# A minibinder against an archaeal flavodoxin-like domain

A loop tyrosine of the target, an archaeal flavodoxin-like domain-containing protein, offered an aromatic face and a hydrogen-bonding backbone to a 68-residue minibinder. All structures and outcomes here came from prediction, not laboratory measurement.

Target: MRHRMRRRFPGGRRRSGRFGRGLRRSLQGEETLTKGIVIFDSKYGNTERVAQALASGLKGEGLEVECVRCDRVPMDRLKEYDFLAIGGPTQYGTISKPLEEFLRRVSPADVRGKKAFAFDTRYADERAGSAAKDIQRRLEPLGLGIVRPHASAIVLGGEGPLEEGAEEAFKRIGADLAKRLR

Starting binder: SPEERRLFRLLEDVAEAARRGEPEKAVFRALRHLAEHPELSYLREFARAFMRENGVDVEEIERLQPAQ

This is the structural model for those sequences.
Amino acid sequence: MRHRMRRRFPGGRRRSGRFGRGLRRSLQGEETLTKGIVIFDSKYGNTERVAQALASGLKGEGLEVECVRCDRVPMDRLKEYDFLAIGGPTQYGTISKPLEEFLRRVSPADVRGKKAFAFDTRYADERAGSAAKDIQRRLEPLGLGIVRPHASAIVLGGEGPLEEGAEEAFKRIGADLAKRLR
Amino acid sequence: SPEERRLFRLLEDVAEAARRGEPEKAVFRALRHLAEHPELSYLREFARAFMRENGVDVEEIERLQPAQ
Repeated sequence: MRHRMRRRFPGGRRRSGRFGRGLRRSLQGEETLTKGIVIFDSKYGNTERVAQALASGLKGEGLEVECVRCDRVPMDRLKEYDFLAIGGPTQYGTISKPLEEFLRRVSPADVRGKKAFAFDTRYADERAGSAAKDIQRRLEPLGLGIVRPHASAIVLGGEGPLEEGAEEAFKRIGADLAKRLR
Repeated sequence: SPEERRLFRLLEDVAEAARRGEPEKAVFRALRHLAEHPELSYLREFARAFMRENGVDVEEIERLQPAQ
């Protein structure tokens, strides 16, 4: 169980850990699950599989989650989400063009103050670079708060496959993210 | 053209990065520029030769490009 107070104040009060924040609202009345969206770009399906695994982990911990290709995101409804996970393949050491174009269209007014997480697929060799580093860097000026540092799923070749265990690892990351969003 | 001039500036950056022993990001930028500007394809082999003359193993760096 996470301690809700990041820091204890002198003479302070601590928030009760008995009611969730961000994941659930009261079942009696207007309670809805925290809404998340996993937004991805993918060429050969490897990043799509990673995004779907991440979404599965989030759903397993109670988030209402959509998993959507970046070119199919309903931009006029983006403000309805409480949490955004954004990821794509590493191309030329950085963010893919479709994902870069998507992020340019995001208005800070629609996402400011919300939570985010960046991810990518890449080679293990550090010289190959990481799109997730660039993605995470681009999210901060939009006013998004990064829930945890970006993560990568390793691909073994140009068209895949993913390294063994990558989807399971990302399902666990999704569960961890959901717990942090509480 | 402005895109030719940009390519040559990116190649100069490759030469500098190669001297520092970390050419990968500079090479990626040059290769991406060529890919995004097909009208410059006639300069592709010149650019690759320039990079090799500056000690860059261009083929090795190109293999760091997973398609995912």

That tyrosine, Tyr92, met the binder's Phe28, Leu31 and Arg32 in helix 2 and Gln65 in helix 4. Nearby, the target's Arg127 touched binder residues Glu24, Glu60 and Leu64, while the binder's tail, positions 66–68, lay against target loops and strands. Each mutant was compared with its parent, the best design up to that point.

## E24S/A35V/E36L/L64F

E24S/A35V/E36L/L64F was predicted to destabilize the complex severely. In the parent, Glu24 and Leu64 rested against target Arg127, while Ala35 and Glu36 only grazed the target. The mutant could not be placed reliably, and no single swap could be blamed.

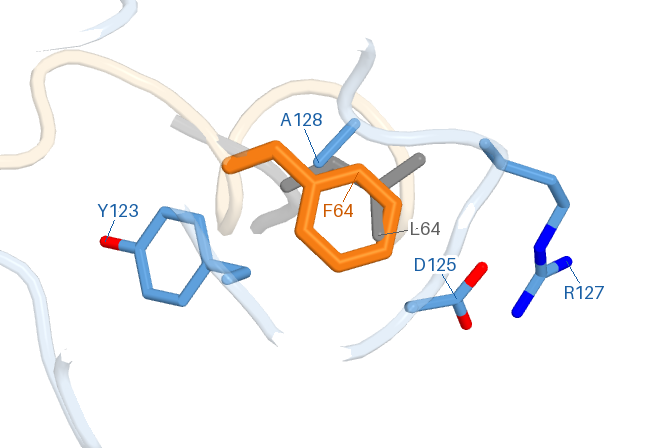
L64F beside Tyr123, Asp125, Arg127 and Ala128, with the old side chain gray, the new one orange and target residues blue. The close-ups each come from a single predicted structure, whose polar contacts are dashed; the description keeps to bonds found in a majority of the models.

## L31F

After L31F, modelled binding moved neither up nor down, and the parent stayed. Both side chains packed on target Tyr92, so this helix 2 position apparently had room for a ring.

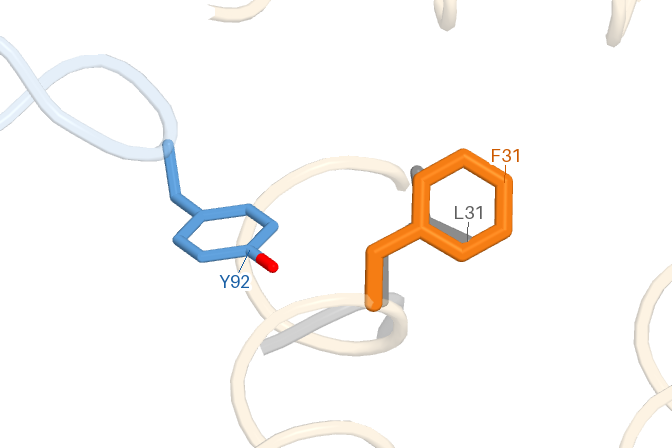
L31F beside target Tyr92.

## F28L

Under F28L, predicted affinity fell. Phenylalanine had spanned the target's Tyr92, Gly93 and Ala128, whereas the smaller leucine reached only Tyr92. New packing by the binder's Arg32 and Ala35 seemingly did not compensate in this background.

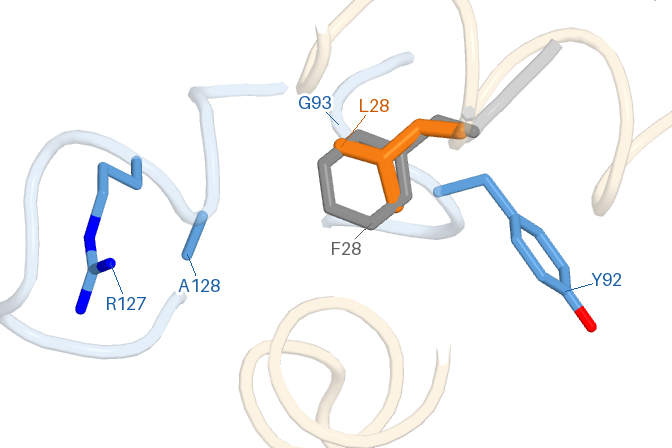
F28L with target Tyr92, Gly93, Arg127 and Ala128.

## A35F

A35F destabilized the computed complex. The ring packed on target Tyr92, which alanine had scarcely reached, but the binder's Gln65 lost its hydrogen bond to the Tyr92 backbone. The added bulk may have disturbed a more useful polar contact.

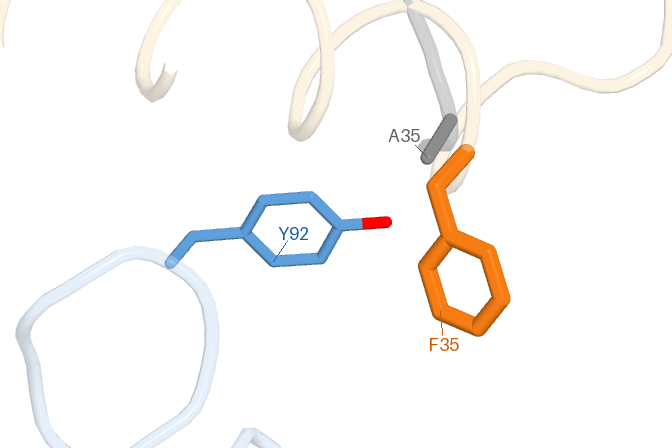
A35F beside target Tyr92.

## F28L/Q68G

With F28L/Q68G, predicted binding dropped below the parent's. The swaps removed the ring at 28 and the terminal side chain that had packed on target Pro89, Thr121 and Val155. No dependable pose emerged, and since F28L had been unfavorable alone, glycine's share was unclear.

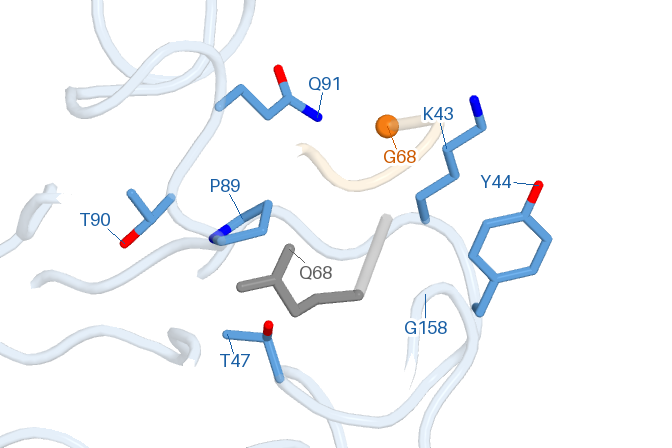
Q68G laid onto the earlier design's pose, near target Lys43, Tyr44, Pro89 and Gly158.

## F28D/L64Y

Under F28D/L64Y, expected affinity fell steeply. Both original side chains had made nonpolar contact with target Ala128. Burying a carboxylate or accommodating a bulky tyrosine there could be costly, but the mutant's position was too uncertain to tell.

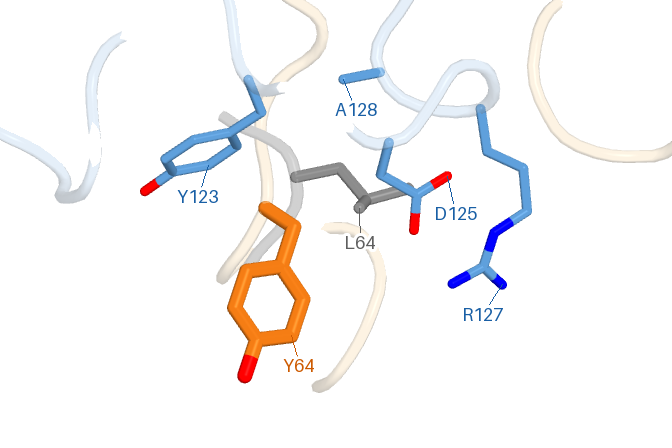
L64Y laid onto the earlier design's pose, near target Tyr123, Asp125, Arg127 and Ala128.

## A67Y

A67Y left predicted stability about unchanged and was not kept. Alanine had touched target Tyr44 and made a backbone hydrogen bond with Gly158. Tyrosine gave up that bond, packed on the target's Lys43, Tyr44, Gln91 and Tyr92, and hydrogen-bonded to Tyr92. Gains and losses seemed to cancel.

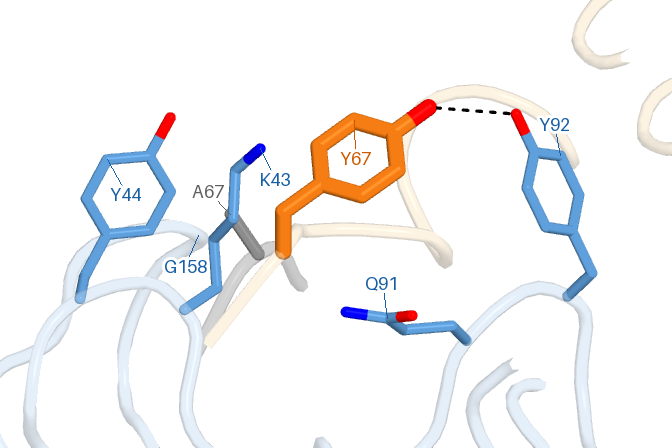
A67Y among target Lys43, Tyr44, Gln91, Tyr92 and Gly158.

## R32Y/L64F

After R32Y/L64F, modelled binding moved downward. Arg32 had both packed on target Tyr92 and hydrogen-bonded to the target's Ile95 backbone, a dual role suited to its long, polar-tipped side chain. With Leu64 also enlarged and no trustworthy pose, the cause remained open.

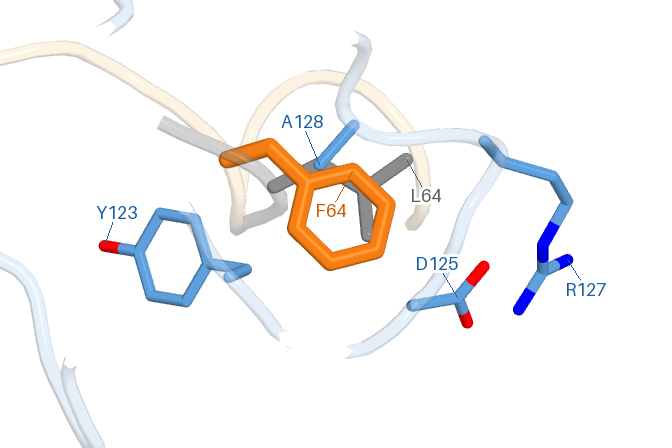
L64F beside target Tyr123, Asp125, Arg127 and Ala128.

## L31Y

Under L31Y, predicted affinity held about level. Tyrosine packed on target Tyr92 as leucine had. The binder's Glu24 gained a salt bridge to target Arg127 and its Ala35 closed on Tyr92, yet the starting design remained the parent.

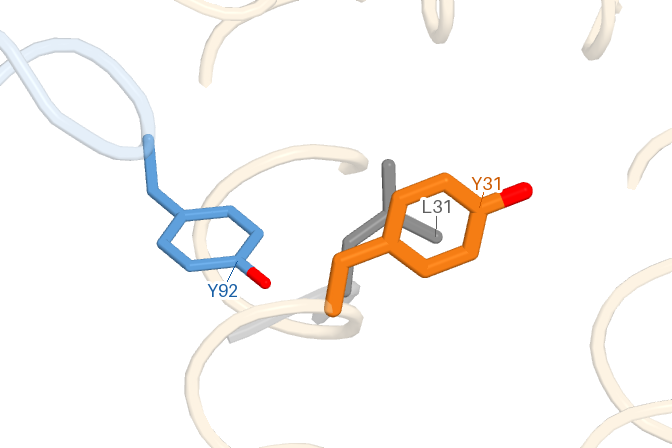
L31Y beside target Tyr92.

## F28L/E36D/Q65M/P66H

F28L/E36D/Q65M/P66H was predicted to stabilize the complex, and it became the parent. Asp36 formed a salt bridge with target Lys97, which glutamate had only brushed. Met65 packed on target Tyr92 and bonded to it backbone to backbone, replacing glutamine's side-chain bond. Pro66 had lain on target Tyr123 and Val155; histidine instead packed on Gln91 and Tyr92, and its backbone hydrogen-bonded to Tyr123.

Unlike proline, histidine has a backbone NH and allows more conformations, which may have helped the tail settle. Leu28 again reached only Tyr92, so the other swaps probably offset its cost, though none was tested alone.

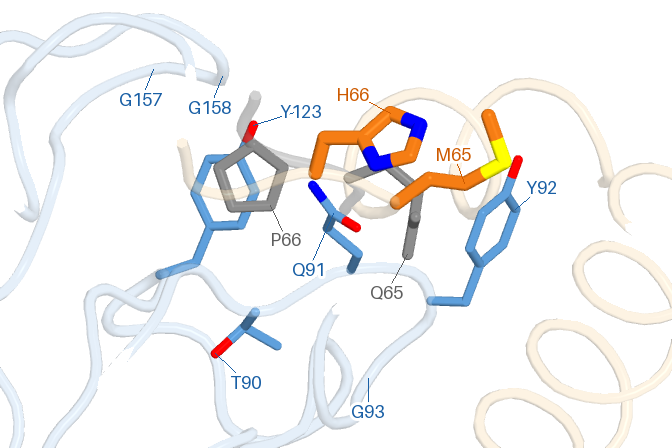
P66H and Q65M near target Thr90, Gln91, Tyr92 and Tyr123.

## E24V/L31H/L64Q/M65L

With E24V/L31H/L64Q/M65L, computed binding fell far below the new parent's, and no pose was convincing. The swaps removed Glu24's salt bridge to target Arg127, made two packing leucines polar and put a branched side chain in place of Met65 against target Tyr92. Any of these might have contributed.

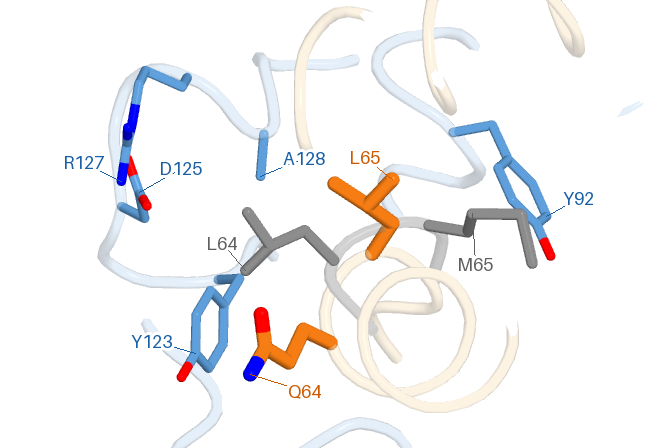
M65L and L64Q near target Tyr92, Tyr123, Arg127 and Ala128.

## L64V/A67L

Under L64V/A67L, predicted affinity declined, and the binder shifted. Leu64 had covered target Tyr123, Arg127 and Ala128; the shorter valine touched only Arg127. Leu67 lay on target Tyr92, without alanine's backbone bonds to target Thr90 and Thr121. The binder's Arg32 also lost a salt bridge to target Glu100. Shorter reach at 64, crowding at 67, or both could have caused the shift.

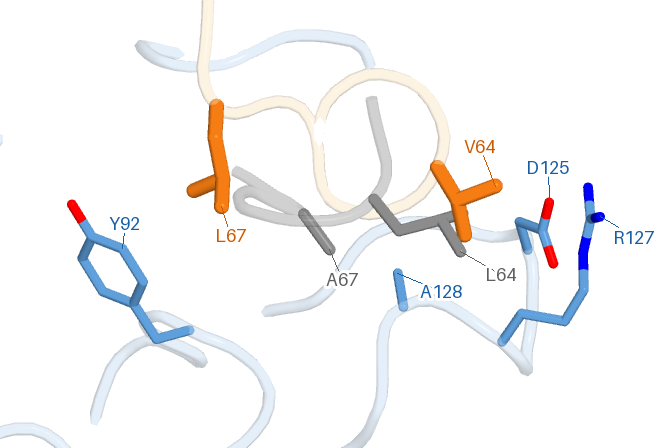
A67L and L64V near target Tyr92, Asp125, Arg127 and Ala128, with the old binder laid onto the new pose.

## L31F

In this background, L31F stabilized the modelled complex and was carried forward. Either residue packed on target Tyr92, so the contacts did not explain why a previously neutral swap now helped. Perhaps the ring mattered more once neighboring position 28 had lost its own.

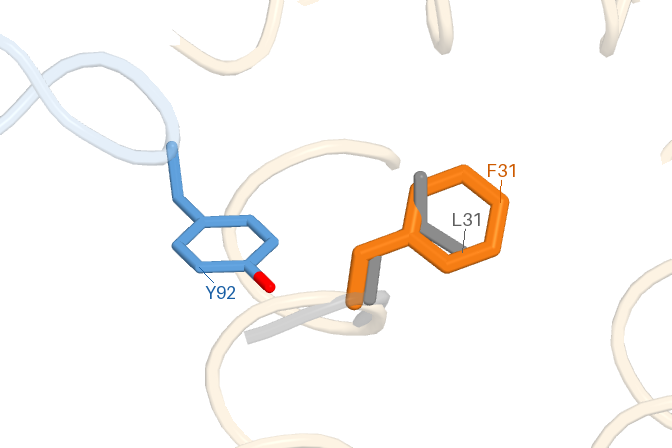
L31F against target Tyr92.

## K25N/H66W

After K25N/H66W, predicted binding dropped sharply. Neither residue at 25 touched the target steadily. Trp66 kept the backbone bond to target Tyr123 but lost histidine's packing on Tyr92, and the binder's Ala67 lost its bond to target Thr121. An oversized indole was the likelier cause, although it was not isolated.

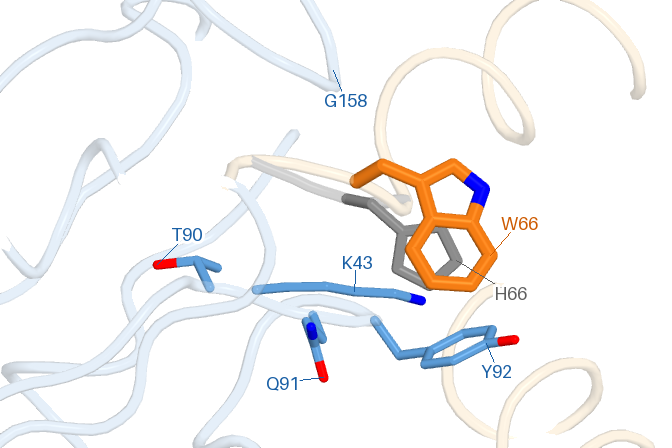
H66W near target Lys43, Thr90, Gln91, Tyr92 and Gly158.

## E24Q/L28V/F31I/L64I

Under E24Q/L28V/F31I/L64I, expected affinity plunged, leaving no credible pose. The mutant lost a negative charge beside target Arg127 and gained β-branched residues where the parent had packed on target Tyr92 and Ala128. Such side chains are bulky near the backbone and less suited to helices, a possible explanation.

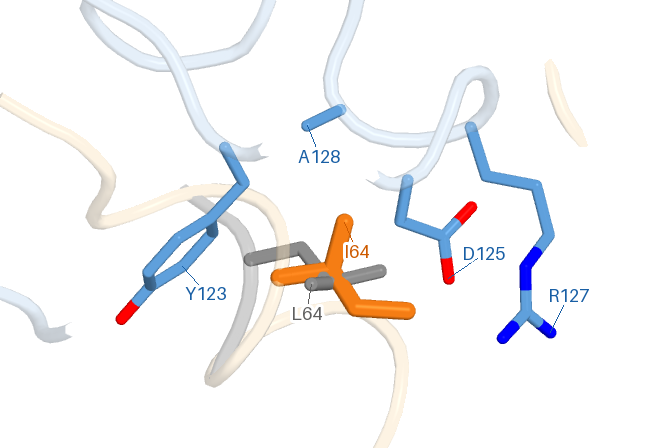
L64I beside target Tyr123, Asp125, Arg127 and Ala128.

## E24A/Q68G

E24A/Q68G was predicted to stabilize the complex, and both swaps were kept. Ala24 packed on target Arg127 as glutamate had. Gly68 retained the backbone bond with target Gly158 but gave up glutamine's other contacts, including a hydrogen bond to target Gln91. The binder's His66 now packed on Gln91 and hydrogen-bonded to it. Trimming the terminus may have made room in this version of the tail, but Ala24 could also have contributed.

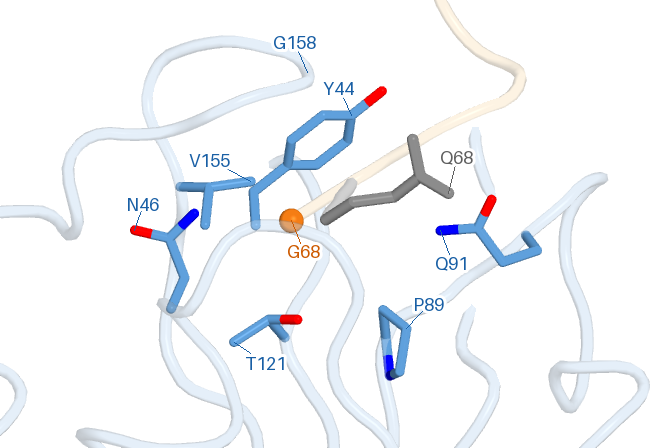
Q68G near target Tyr44, Asn46, Pro89, Gln91 and Gly158.

## E60N/M65Y

With E60N/M65Y, modelled binding fell far below the parent's. Asparagine could not supply Glu60's salt bridge to target Arg127, and a rigid ring replaced the flexible Met65 against target Tyr92. Without a reliable pose, lost charge and added bulk could not be told apart.

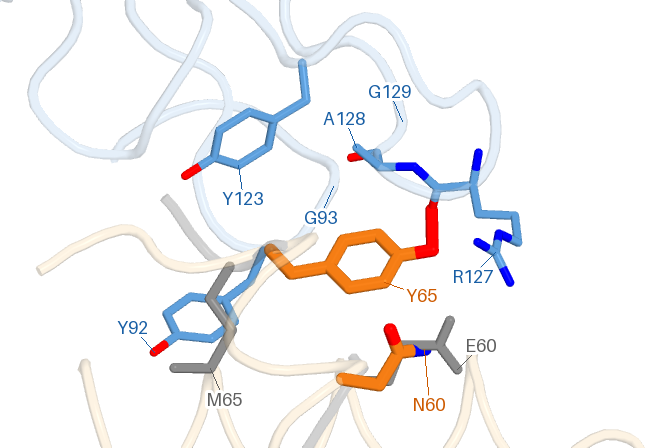
M65Y and E60N near target Tyr92, Tyr123, Arg127 and Ala128.

## The resulting binder

The best design carried E24A/F28L/L31F/E36D/Q65M/P66H/Q68G. It had a confidently modelled interface and was predicted to bind far better than the starting binder.

Final sequence: SPEERRLFRLLEDVAEAARRGEPAKAVLRAFRHLADHPELSYLREFARAFMRENGVDVEEIERLMHAG

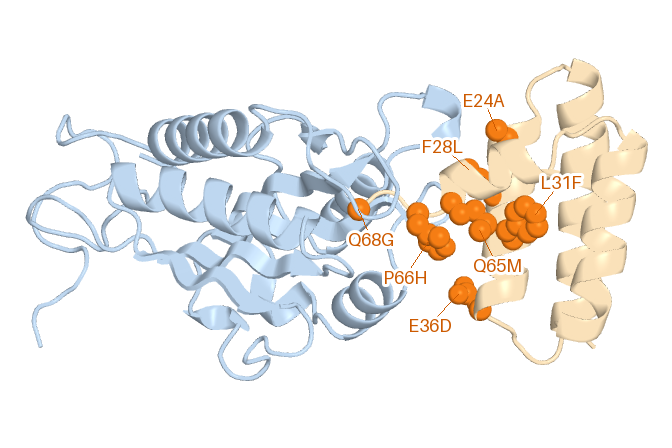
The final complex, with the target pale blue, the binder pale orange and side chains differing from the start as orange spheres.

## What this target wanted

The predictions favored a largely nonpolar collar around target Tyr92, formed by the binder's Leu28, Phe31, Ala35 and Met65 and the stem of Arg32. Around it, binder charges complemented the target's: Arg32 with Glu100, Asp36 with Lys97 and Glu60 with Arg127. Alanine sufficed at 24. Leucine appeared to suit position 64, against target Arg127 and Ala128, since every mutant replacing it fared worse, though always alongside other swaps.

In the tail, the predictions favored histidine at 66, against target Gln91 and Tyr92, followed by small residues whose backbone bonded to target Thr90, Thr121 and Gly158. They disfavored phenylalanine at 35 and, within combined mutants, large rings at 64–66 and polar or β-branched replacements for the packing residues. Swaps at 28, 31 and 68 fared differently in different company, so each needed judging in its own background.